Side-chain replacements in a minibinder against an Actinomyces 4'-phosphopantetheinyl transferase family protein

The target was a 4'-phosphopantetheinyl transferase family protein from Actinomyces.

Target sequence: MSALGIDAEPDRALSADVARALVMPADRLPDDAHALVALLCAKEAAAKAFVSMGAPTRDFRLSTVRFFDKDGFMVLGRDGHPAMNGKWRRSDGLVLAVVAVTCCDRPRF

Starting minibinder sequence: MSFEELIEVTAVVEIGPDDSPEDIAERTAENIKRQLDNELADLSEEYAEKLLNAVVRPLSVRRRTYVGEDGRRYARTTVRLLVEN

Predicted structure:
């Protein structure tokens, strides 16, 4: 079981169609020229954390992610999925996002 | 008790004559992703409860290109993460 998730993506533009499928109404993008790659990376990292914790696979694009500060984001909790805190970085052609489960003093078993 | 773990991984990808920068970035990202997944899985297995509410910070991404002793071009990318609670 893993409480962490990570993703790395090449730092390049997403197509308009992919971008529209990725962004959910309550998402808050970072103030960055490559915000959509950051969003993709954050949602992928969150999906990996959910899978590692044994959560049922769901369309990770439906997760709500809210970026804040220069390098932080939160993945909002949903029915059956805990909230997660994340950090991200864009440098040298690569975008990284990592998440860890926030909170919780409720063990799975 | 506090928890702090530094994770460092390095990907080396050959730059072929027909490779675009995007091709290299994609191979690099995939290599880095795989290594980090393995590192975090190992860390989570060993320290699972201590990682709840952990903060993970990407400390650096450093990329350099060079010509190896074999005369071929390479991109070396090093990623450092800090996991702390």
């Amino acid at each position: 079981m893993s409480a962490l998730g990570i993703d790395a993506e090449p730092d390049r533009a997403l197509s308009a169609d992919v971008a529209r499928a990725l962004v959910m109404p309550a998402d808050r993008l970072p103030d960055d020229a490559h915000a959509l790659v950051a969003l993709l990376c954050a949602k992928e990292a969150a999906a990996k954390a959910f899978v590692s914790m044994g959560a049922p696979t769901r369309d990770f694009r439906l997760s709500t992610v809210r970026f804040f500060d220069k390098d932080g984001f939160m993945v909002l909790g949903r029915d059956g999925h805990p909230a997660m805190n994340g950090k991200w970085r864009r440098s040298d052609g690569l975008v990284l996002a990592v998440v860890a489960v926030t909170c919780c003093d409720r063990p799975r078993f | 008790m506090s928890f702090e773990e530094l994770i460092e991984v390095t990907a080396v990808v050959e730059i072929g004559p027909d490779d675009s920068p995007e091709d290299i970035a994609e191979r690099t990202a995939e290599n880095i992703k795989r290594q980090l997944d393995n590192e975090l899985a190992d860390l989570s297995e060993e320290y699972a409860e201590k990682l709840l509410n952990a903060v993970v910070r990407p400390l650096s991404v450093r990329r350099r290109t060079y010509v190896g002793e074999d005369g071929r071009r390479y991109a070396r990318t090093t990623v450092r993460l800090l996991v702390e609670n």

All structures and binding effects were predicted by computer, and none was measured.

With I32F and S44A, both in helix 1, the first design was predicted to grip the target far worse than the starting sequence. Binder I32 had lightly touched target A8 and L96, and binder S44 had grazed target L4. The variant could not be placed reliably on the target. A bulky ring at position 32 may have kept the helix from seating, but neither replacement was tested alone. The starting design remained the parent sequence, the best so far and the basis for the next design.

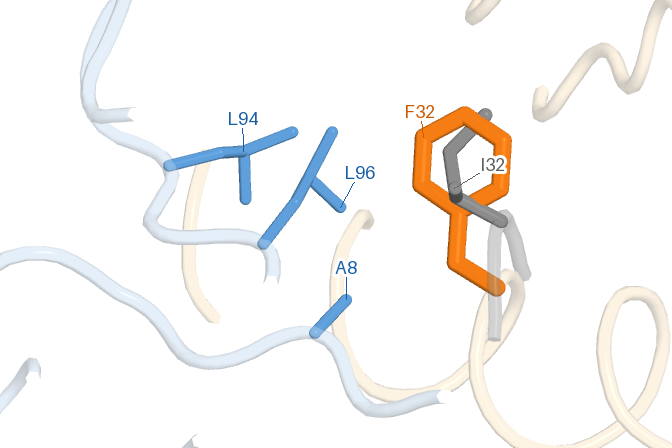
Binder I32F near target A8, L94 and L96, with the old side chain in gray, the new one in orange and target residues in blue. Each close-up shows one of several predicted models, with close polar atoms joined by dashes; the description keeps to bonds found in a majority of the models.

Carrying L51I in helix 1, the modelled complex appeared about as stable as that of the parent sequence. Isoleucine packed against target L4, which leucine had only brushed, while binder E22 lost its packing on target R12. The gain and loss may have offset each other, and the replacement was not kept.

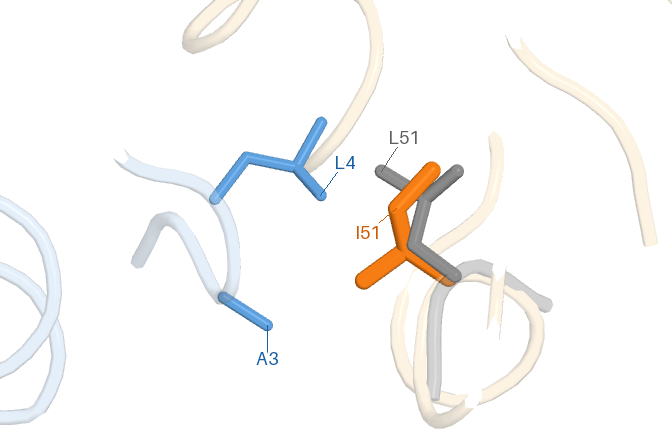
Binder L51I beside target A3 and L4.

The design combining L59Q in strand 2 with V79A in strand 3 was predicted to preserve affinity. Position 59 went from marginal contact with target R89 to a backbone hydrogen bond, whereas the smaller A79 largely withdrew from target L96. Binder I32 and L81 gained packing on target A8 and I6, respectively, and binder A29 lost it on A8. Neither replacement was retained.

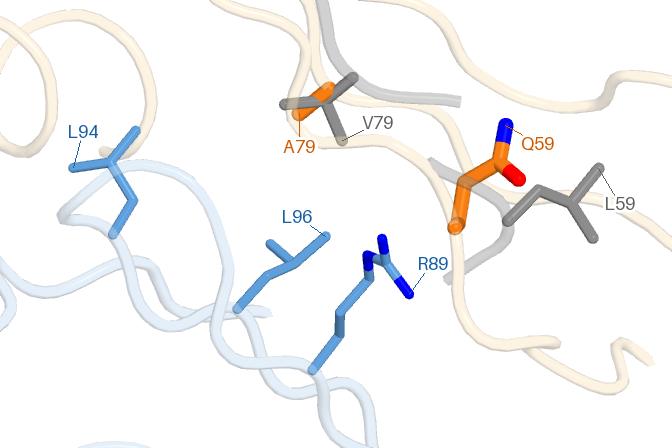
Binder L59Q and V79A with target R89, L94 and L96.

When the R63Y design was set against the parent sequence, its computed binding was inferior. Both side chains at this strand 2 position packed on target D92, and binder A29 again lost its packing on target A8. A positive side chain plausibly suited the acidic D92 better than a neutral ring, although arginine had formed no salt bridge there.

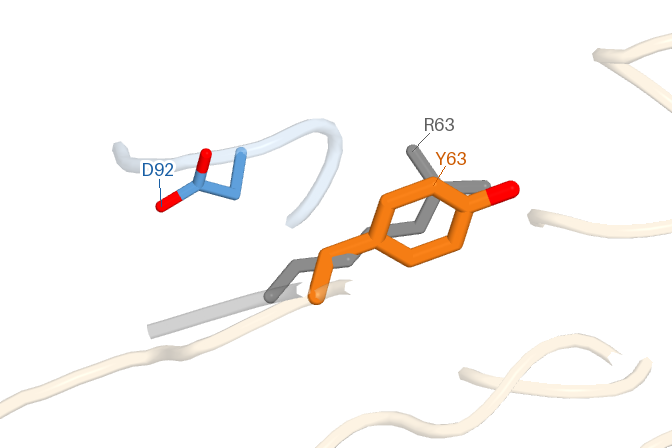
Binder R63Y next to target D92.

With L52K in helix 1 and S60L in strand 2, the binder was expected to bind about as tightly as before. K52 made a backbone hydrogen bond to target S2, where leucine had made no lasting contact, and position 60 still only skimmed target R89. Binder L59 gained a backbone hydrogen bond to R89, while packing on target L96 passed from binder V61 and V79 to P58. The parent sequence was unchanged.

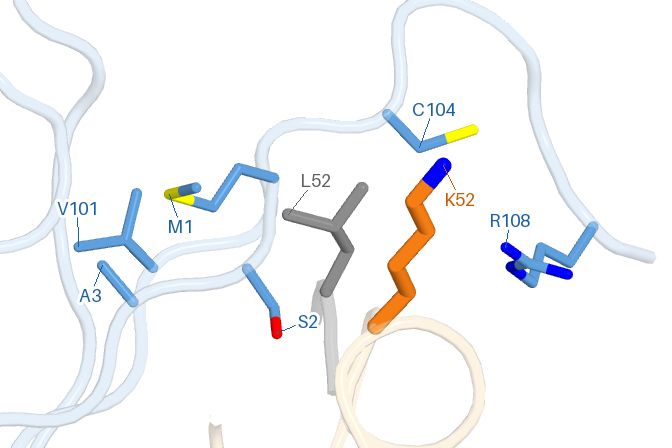
Binder L52K with target M1, S2, A3, V101, C104 and R108.

Under L40F in helix 1 and L59M in strand 2, predicted affinity went down. F40 covered target L4 and I6 as leucine had, and position 59 stayed at the edge of target R89. Despite some new contacts elsewhere, binder K33 lost its hydrogen bond to the target A8 backbone, and binder V61 came off target L94. The larger ring may have shifted the helix, but its effect could not be separated from that of L59M.

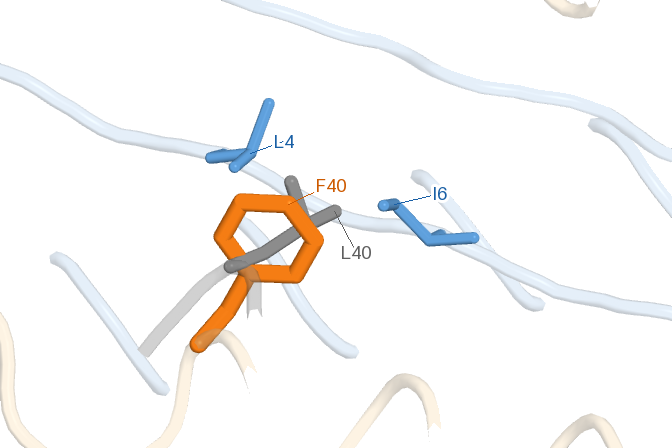
Binder L40F against target L4 and I6.

With E26G in helix 1 and L81Y in strand 3, the binder had a weaker predicted grip. Glycine gave up the glutamate's salt bridge with target R12 and its packing on target P10. Y81 packed on target I6 and L96, where leucine had only grazed I6 and V98, but binder K33 lost its hydrogen bond to target A8. Either the lost glutamate or the added bulk could have been responsible, and both replacements were discarded.

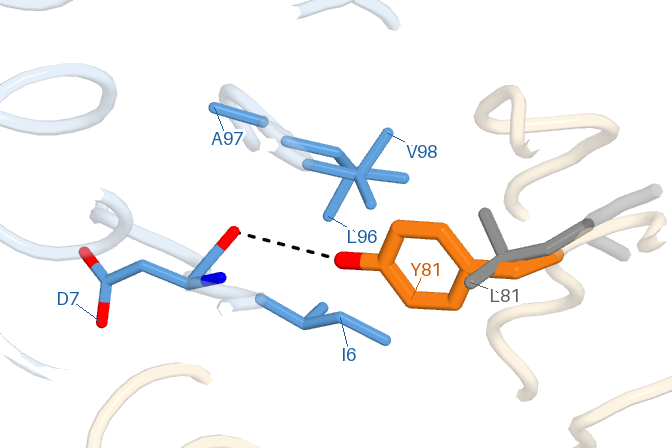
Binder L81Y among target I6, D7, L96, A97 and V98.

The complex carrying E26M was predicted to be about as stable as that of the parent sequence. Methionine could not form the salt bridge with target R12 but still lay against target P10, although binder A25 and A29 lost packing on P10 and A8, respectively. A long nonpolar side chain thus seemed an adequate substitute at position 26, but it offered no advantage and was not adopted.

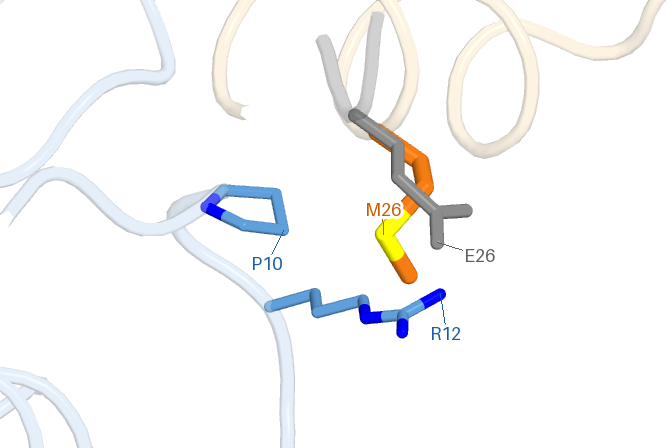
Binder E26M beside target P10 and R12.

The design with K33R and L52R, both in helix 1, was predicted to enhance affinity and became the parent sequence. Like lysine, R33 formed salt bridges with target D7 and E9, packed on target A8 and hydrogen-bonded to its backbone, though it also approached the like-charged target K48. R52 added a backbone hydrogen bond to target S2, and binder L59 gained one to target R89, while binder A29 lost packing on A8. Both new bonds had also appeared with L52K and S60L without benefit. The broad guanidinium group of R33 may therefore have suited the acidic pair better, but no design isolated it.

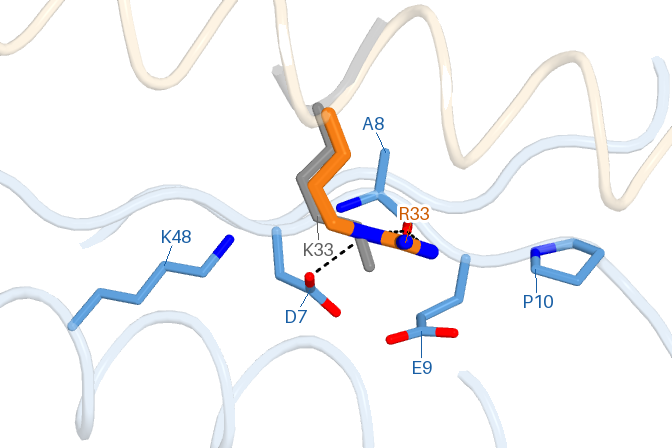
Binder K33R with target D7, A8, E9, P10 and K48.

Compared with this new parent sequence, the design with A25P in helix 1 and P58L in strand 2 showed inferior computed binding. Position 25 still packed on target P10. L58 kept the proline's contact with target W88 and reached V98 but lost K87 and R89, and binder V61 left target L96. The cause could have been a poorer fit against the target strand, or strain from a helical proline, which cannot donate a backbone hydrogen bond.

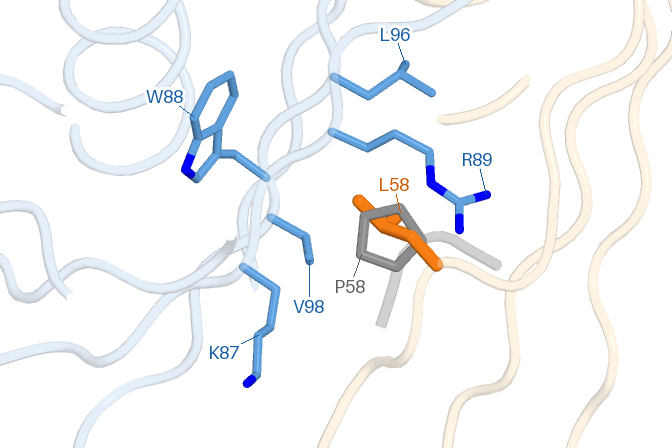
Binder P58L near target K87, W88, R89, L96 and V98.

With R62K in strand 2, binding was expected to be about as tight as before. Both side chains made only glancing contact with target D92, and binder R57 moved near the like-charged target K87. This peripheral position apparently accepted either basic residue, and arginine was left in place.

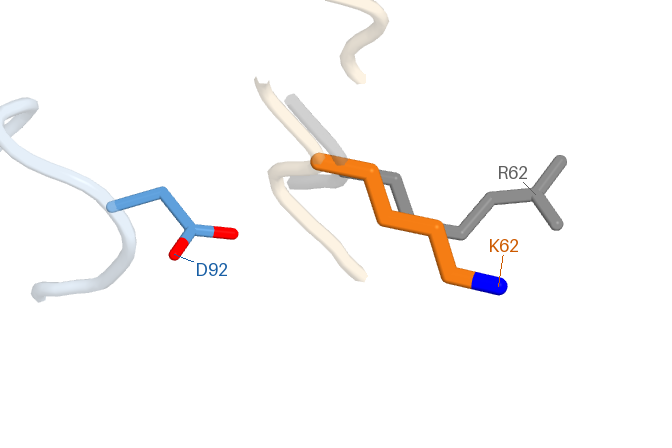
Binder R62K near target D92.

Under R52E and L81V, computed affinity fell. Glutamate at position 52 lost the backbone hydrogen bond to target S2, and position 81 exchanged a faint contact with target I6 for one with V98. Binder R33 also lost its salt bridge with target D7. These polar losses could account for the decline, although it could not be assigned to either replacement.

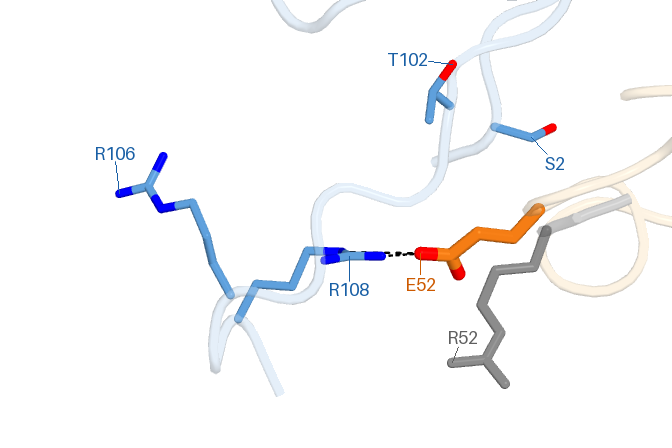
Binder R52E with target S2, T102, R106 and R108.

With E26Q and R52K, the binder was modelled as gripping the target less well. Glutamine reduced the salt bridge with target R12 to a hydrogen bond and no longer packed on target P10. K52 lost the bond to target S2, and binder V61 lost its packing on target L96. Lysine at position 52 had made that bond in an earlier design, so the contact did not strictly require arginine.

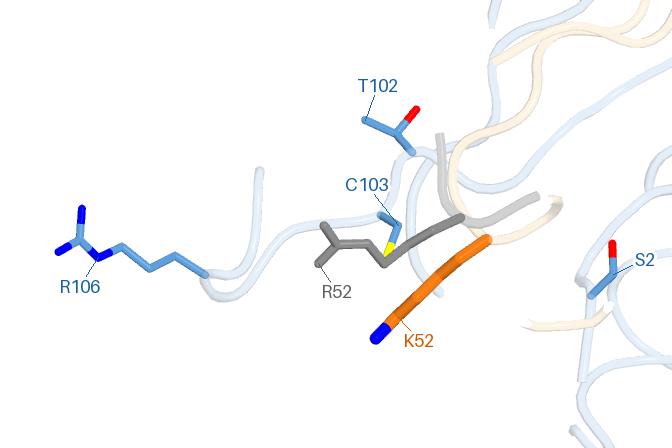
Binder R52K with target S2, T102, C103 and R106.

Carrying E26A alone, the modelled complex appeared less stable than that of the parent sequence. Alanine scarcely reached target P10 or R12. Binder P58 also lost its packing on target K87, and binder L59 its hydrogen bond to target R89. Together with the tolerated methionine, this suggested that position 26 could spare the salt bridge if it still packed on P10, but could not lose both.

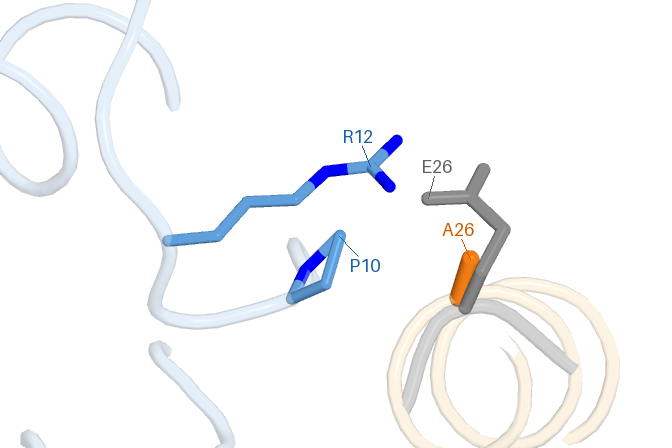
Binder E26A beside target P10 and R12.

The V56A design was classed as affinity-enhancing in the predictions and became the parent sequence. Valine at this strand 2 position had packed on target L4 and V98, whereas alanine kept only V98. Binder E26 gained packing on target R12, and binder R57 on target K87. The smaller side chain may have let the binder settle more closely, which would explain how giving up a hydrophobic contact could help.

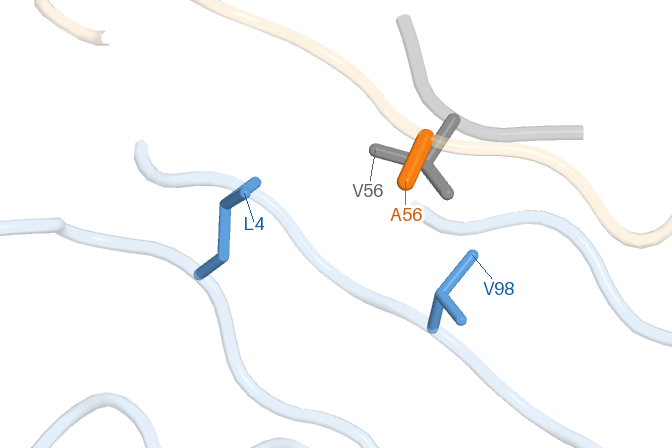
Binder V56A with target L4 and V98.

Set against that parent sequence, the design with A29K in helix 1 and L81K in strand 3 was far inferior in predicted binding. A29 had sat against target E9 and P10, and L81 against target I6 and V98. No dependable arrangement of the complex emerged for the variant. Lysine was probably too long for the first site or too polar for the second, and both problems may have applied.

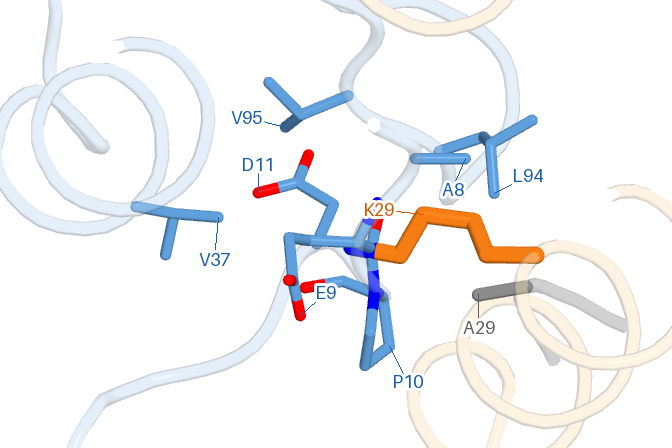
Binder A29K, overlaid on the parent sequence's pose, with target A8, E9, P10, D11, V37, L94 and V95.

With E22D in helix 1, the binder was expected to bind about as tightly as the parent sequence. Aspartate kept both the negative charge and the packing on target R12, so the shorter side chain seemed sufficient. The replacement was not carried forward.

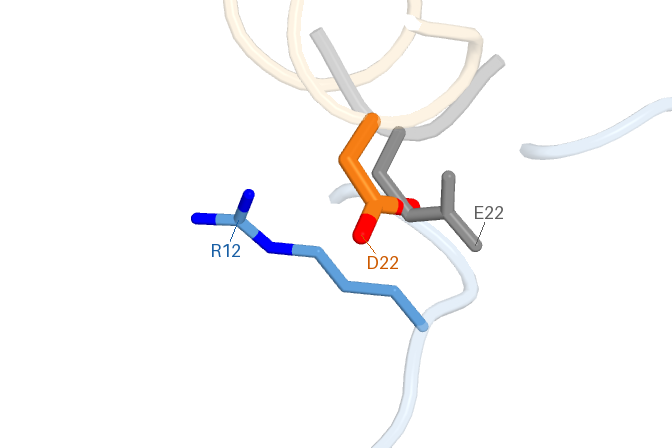
Binder E22D next to target R12.

Under I32V in helix 1 and V61I in strand 2, predicted affinity went up, and both entered the parent sequence. V32 kept the isoleucine's packing on target L94 and added A8. I61 retained the backbone hydrogen bond to target S91 and the packing on S91 and L94, while exchanging L96 for R89. Binder E26 lost its packing on target R12. Trimming one side chain and enlarging another around L94 may have improved the fit, but their separate contributions were unresolved.

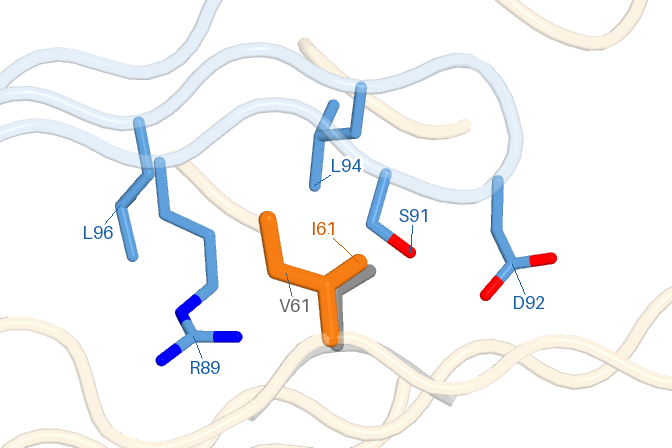
Binder V61I among target R89, S91, D92, L94 and L96.

With P58W, the binder's predicted grip weakened, and proline was retained. It had nestled against target K87, W88, R89 and L96, whereas tryptophan found no persistent contact. Binder L51 and L59 gained some packing, but binder A56 came off target V98, binder R57 came off K87, and binder I61 lost its hydrogen bond to target S91. The large ring apparently did not fit and disturbed its neighbours along strand 2.

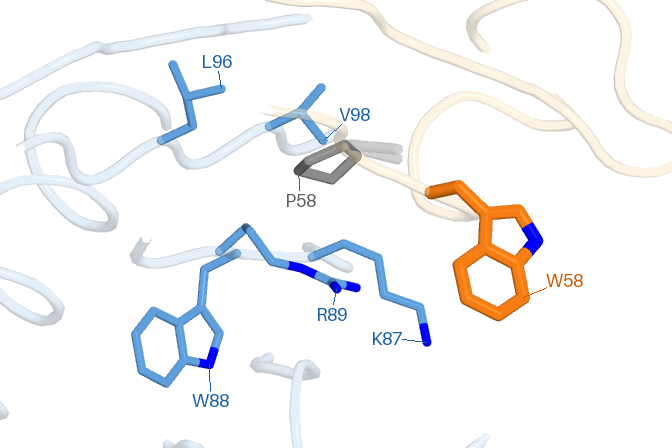
Binder P58W near target K87, W88, R89, L96 and V98.

The best design overall carried I32V, K33R, L52R, V56A and V61I. It was predicted to bind far better than the starting sequence, and its interface was modelled with confidence.

Final minibinder sequence: MSFEELIEVTAVVEIGPDDSPEDIAERTAENVRRQLDNELADLSEEYAEKLRNAVARPLSIRRRTYVGEDGRRYARTTVRLLVEN

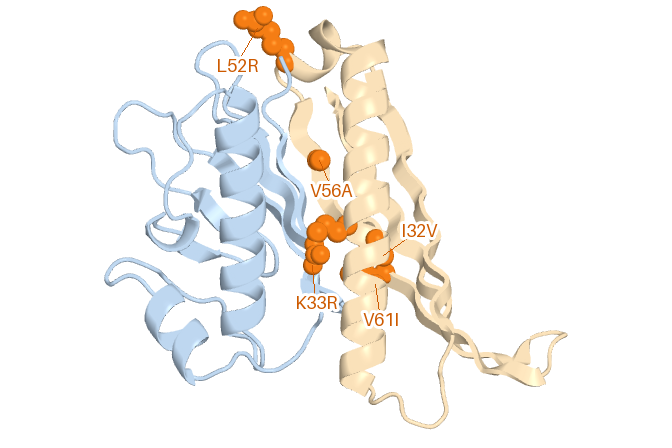
The final complex, with the target in pale blue, the binder in pale orange and side chains that differ from the start as orange spheres.

Overall, the predictions favored a binder whose helix 1 matched the target's charges and covered its nonpolar residues. Binder R33 paired with target D7 and E9, binder D37 with target K48, and binder E26 with target R12. Position 26 accepted methionine but not alanine, and position 22 accepted either acidic residue. Small binder residues A25, A29 and V32 fitted along target A8 to P10, while binder L36 and L40 covered the patch formed by target L4 and I6. Arginine at position 52 was part of an improving pair, although it was not among the final interface contacts.

On the binder strands, the predictions favored compact nonpolar side chains: alanine at 56 against target V98, proline at 58 against target K87 to R89, isoleucine at 61 against target L94 (tested only together with V32), and leucine at 81 against target I6, L96 and V98. Backbone hydrogen bonds from binder 59 and 61 tied strand 2 to target R89 and S91, and arginine at 63 was preferred to tyrosine beside target D92. Every design that introduced an aromatic ring, at 32, 40, 58, 63 or 81, had poorer predicted binding, although only the rings at 58 and 63 were tested alone. The predictions argued most strongly against I32F with S44A, and against lysines placed together at 29 and 81.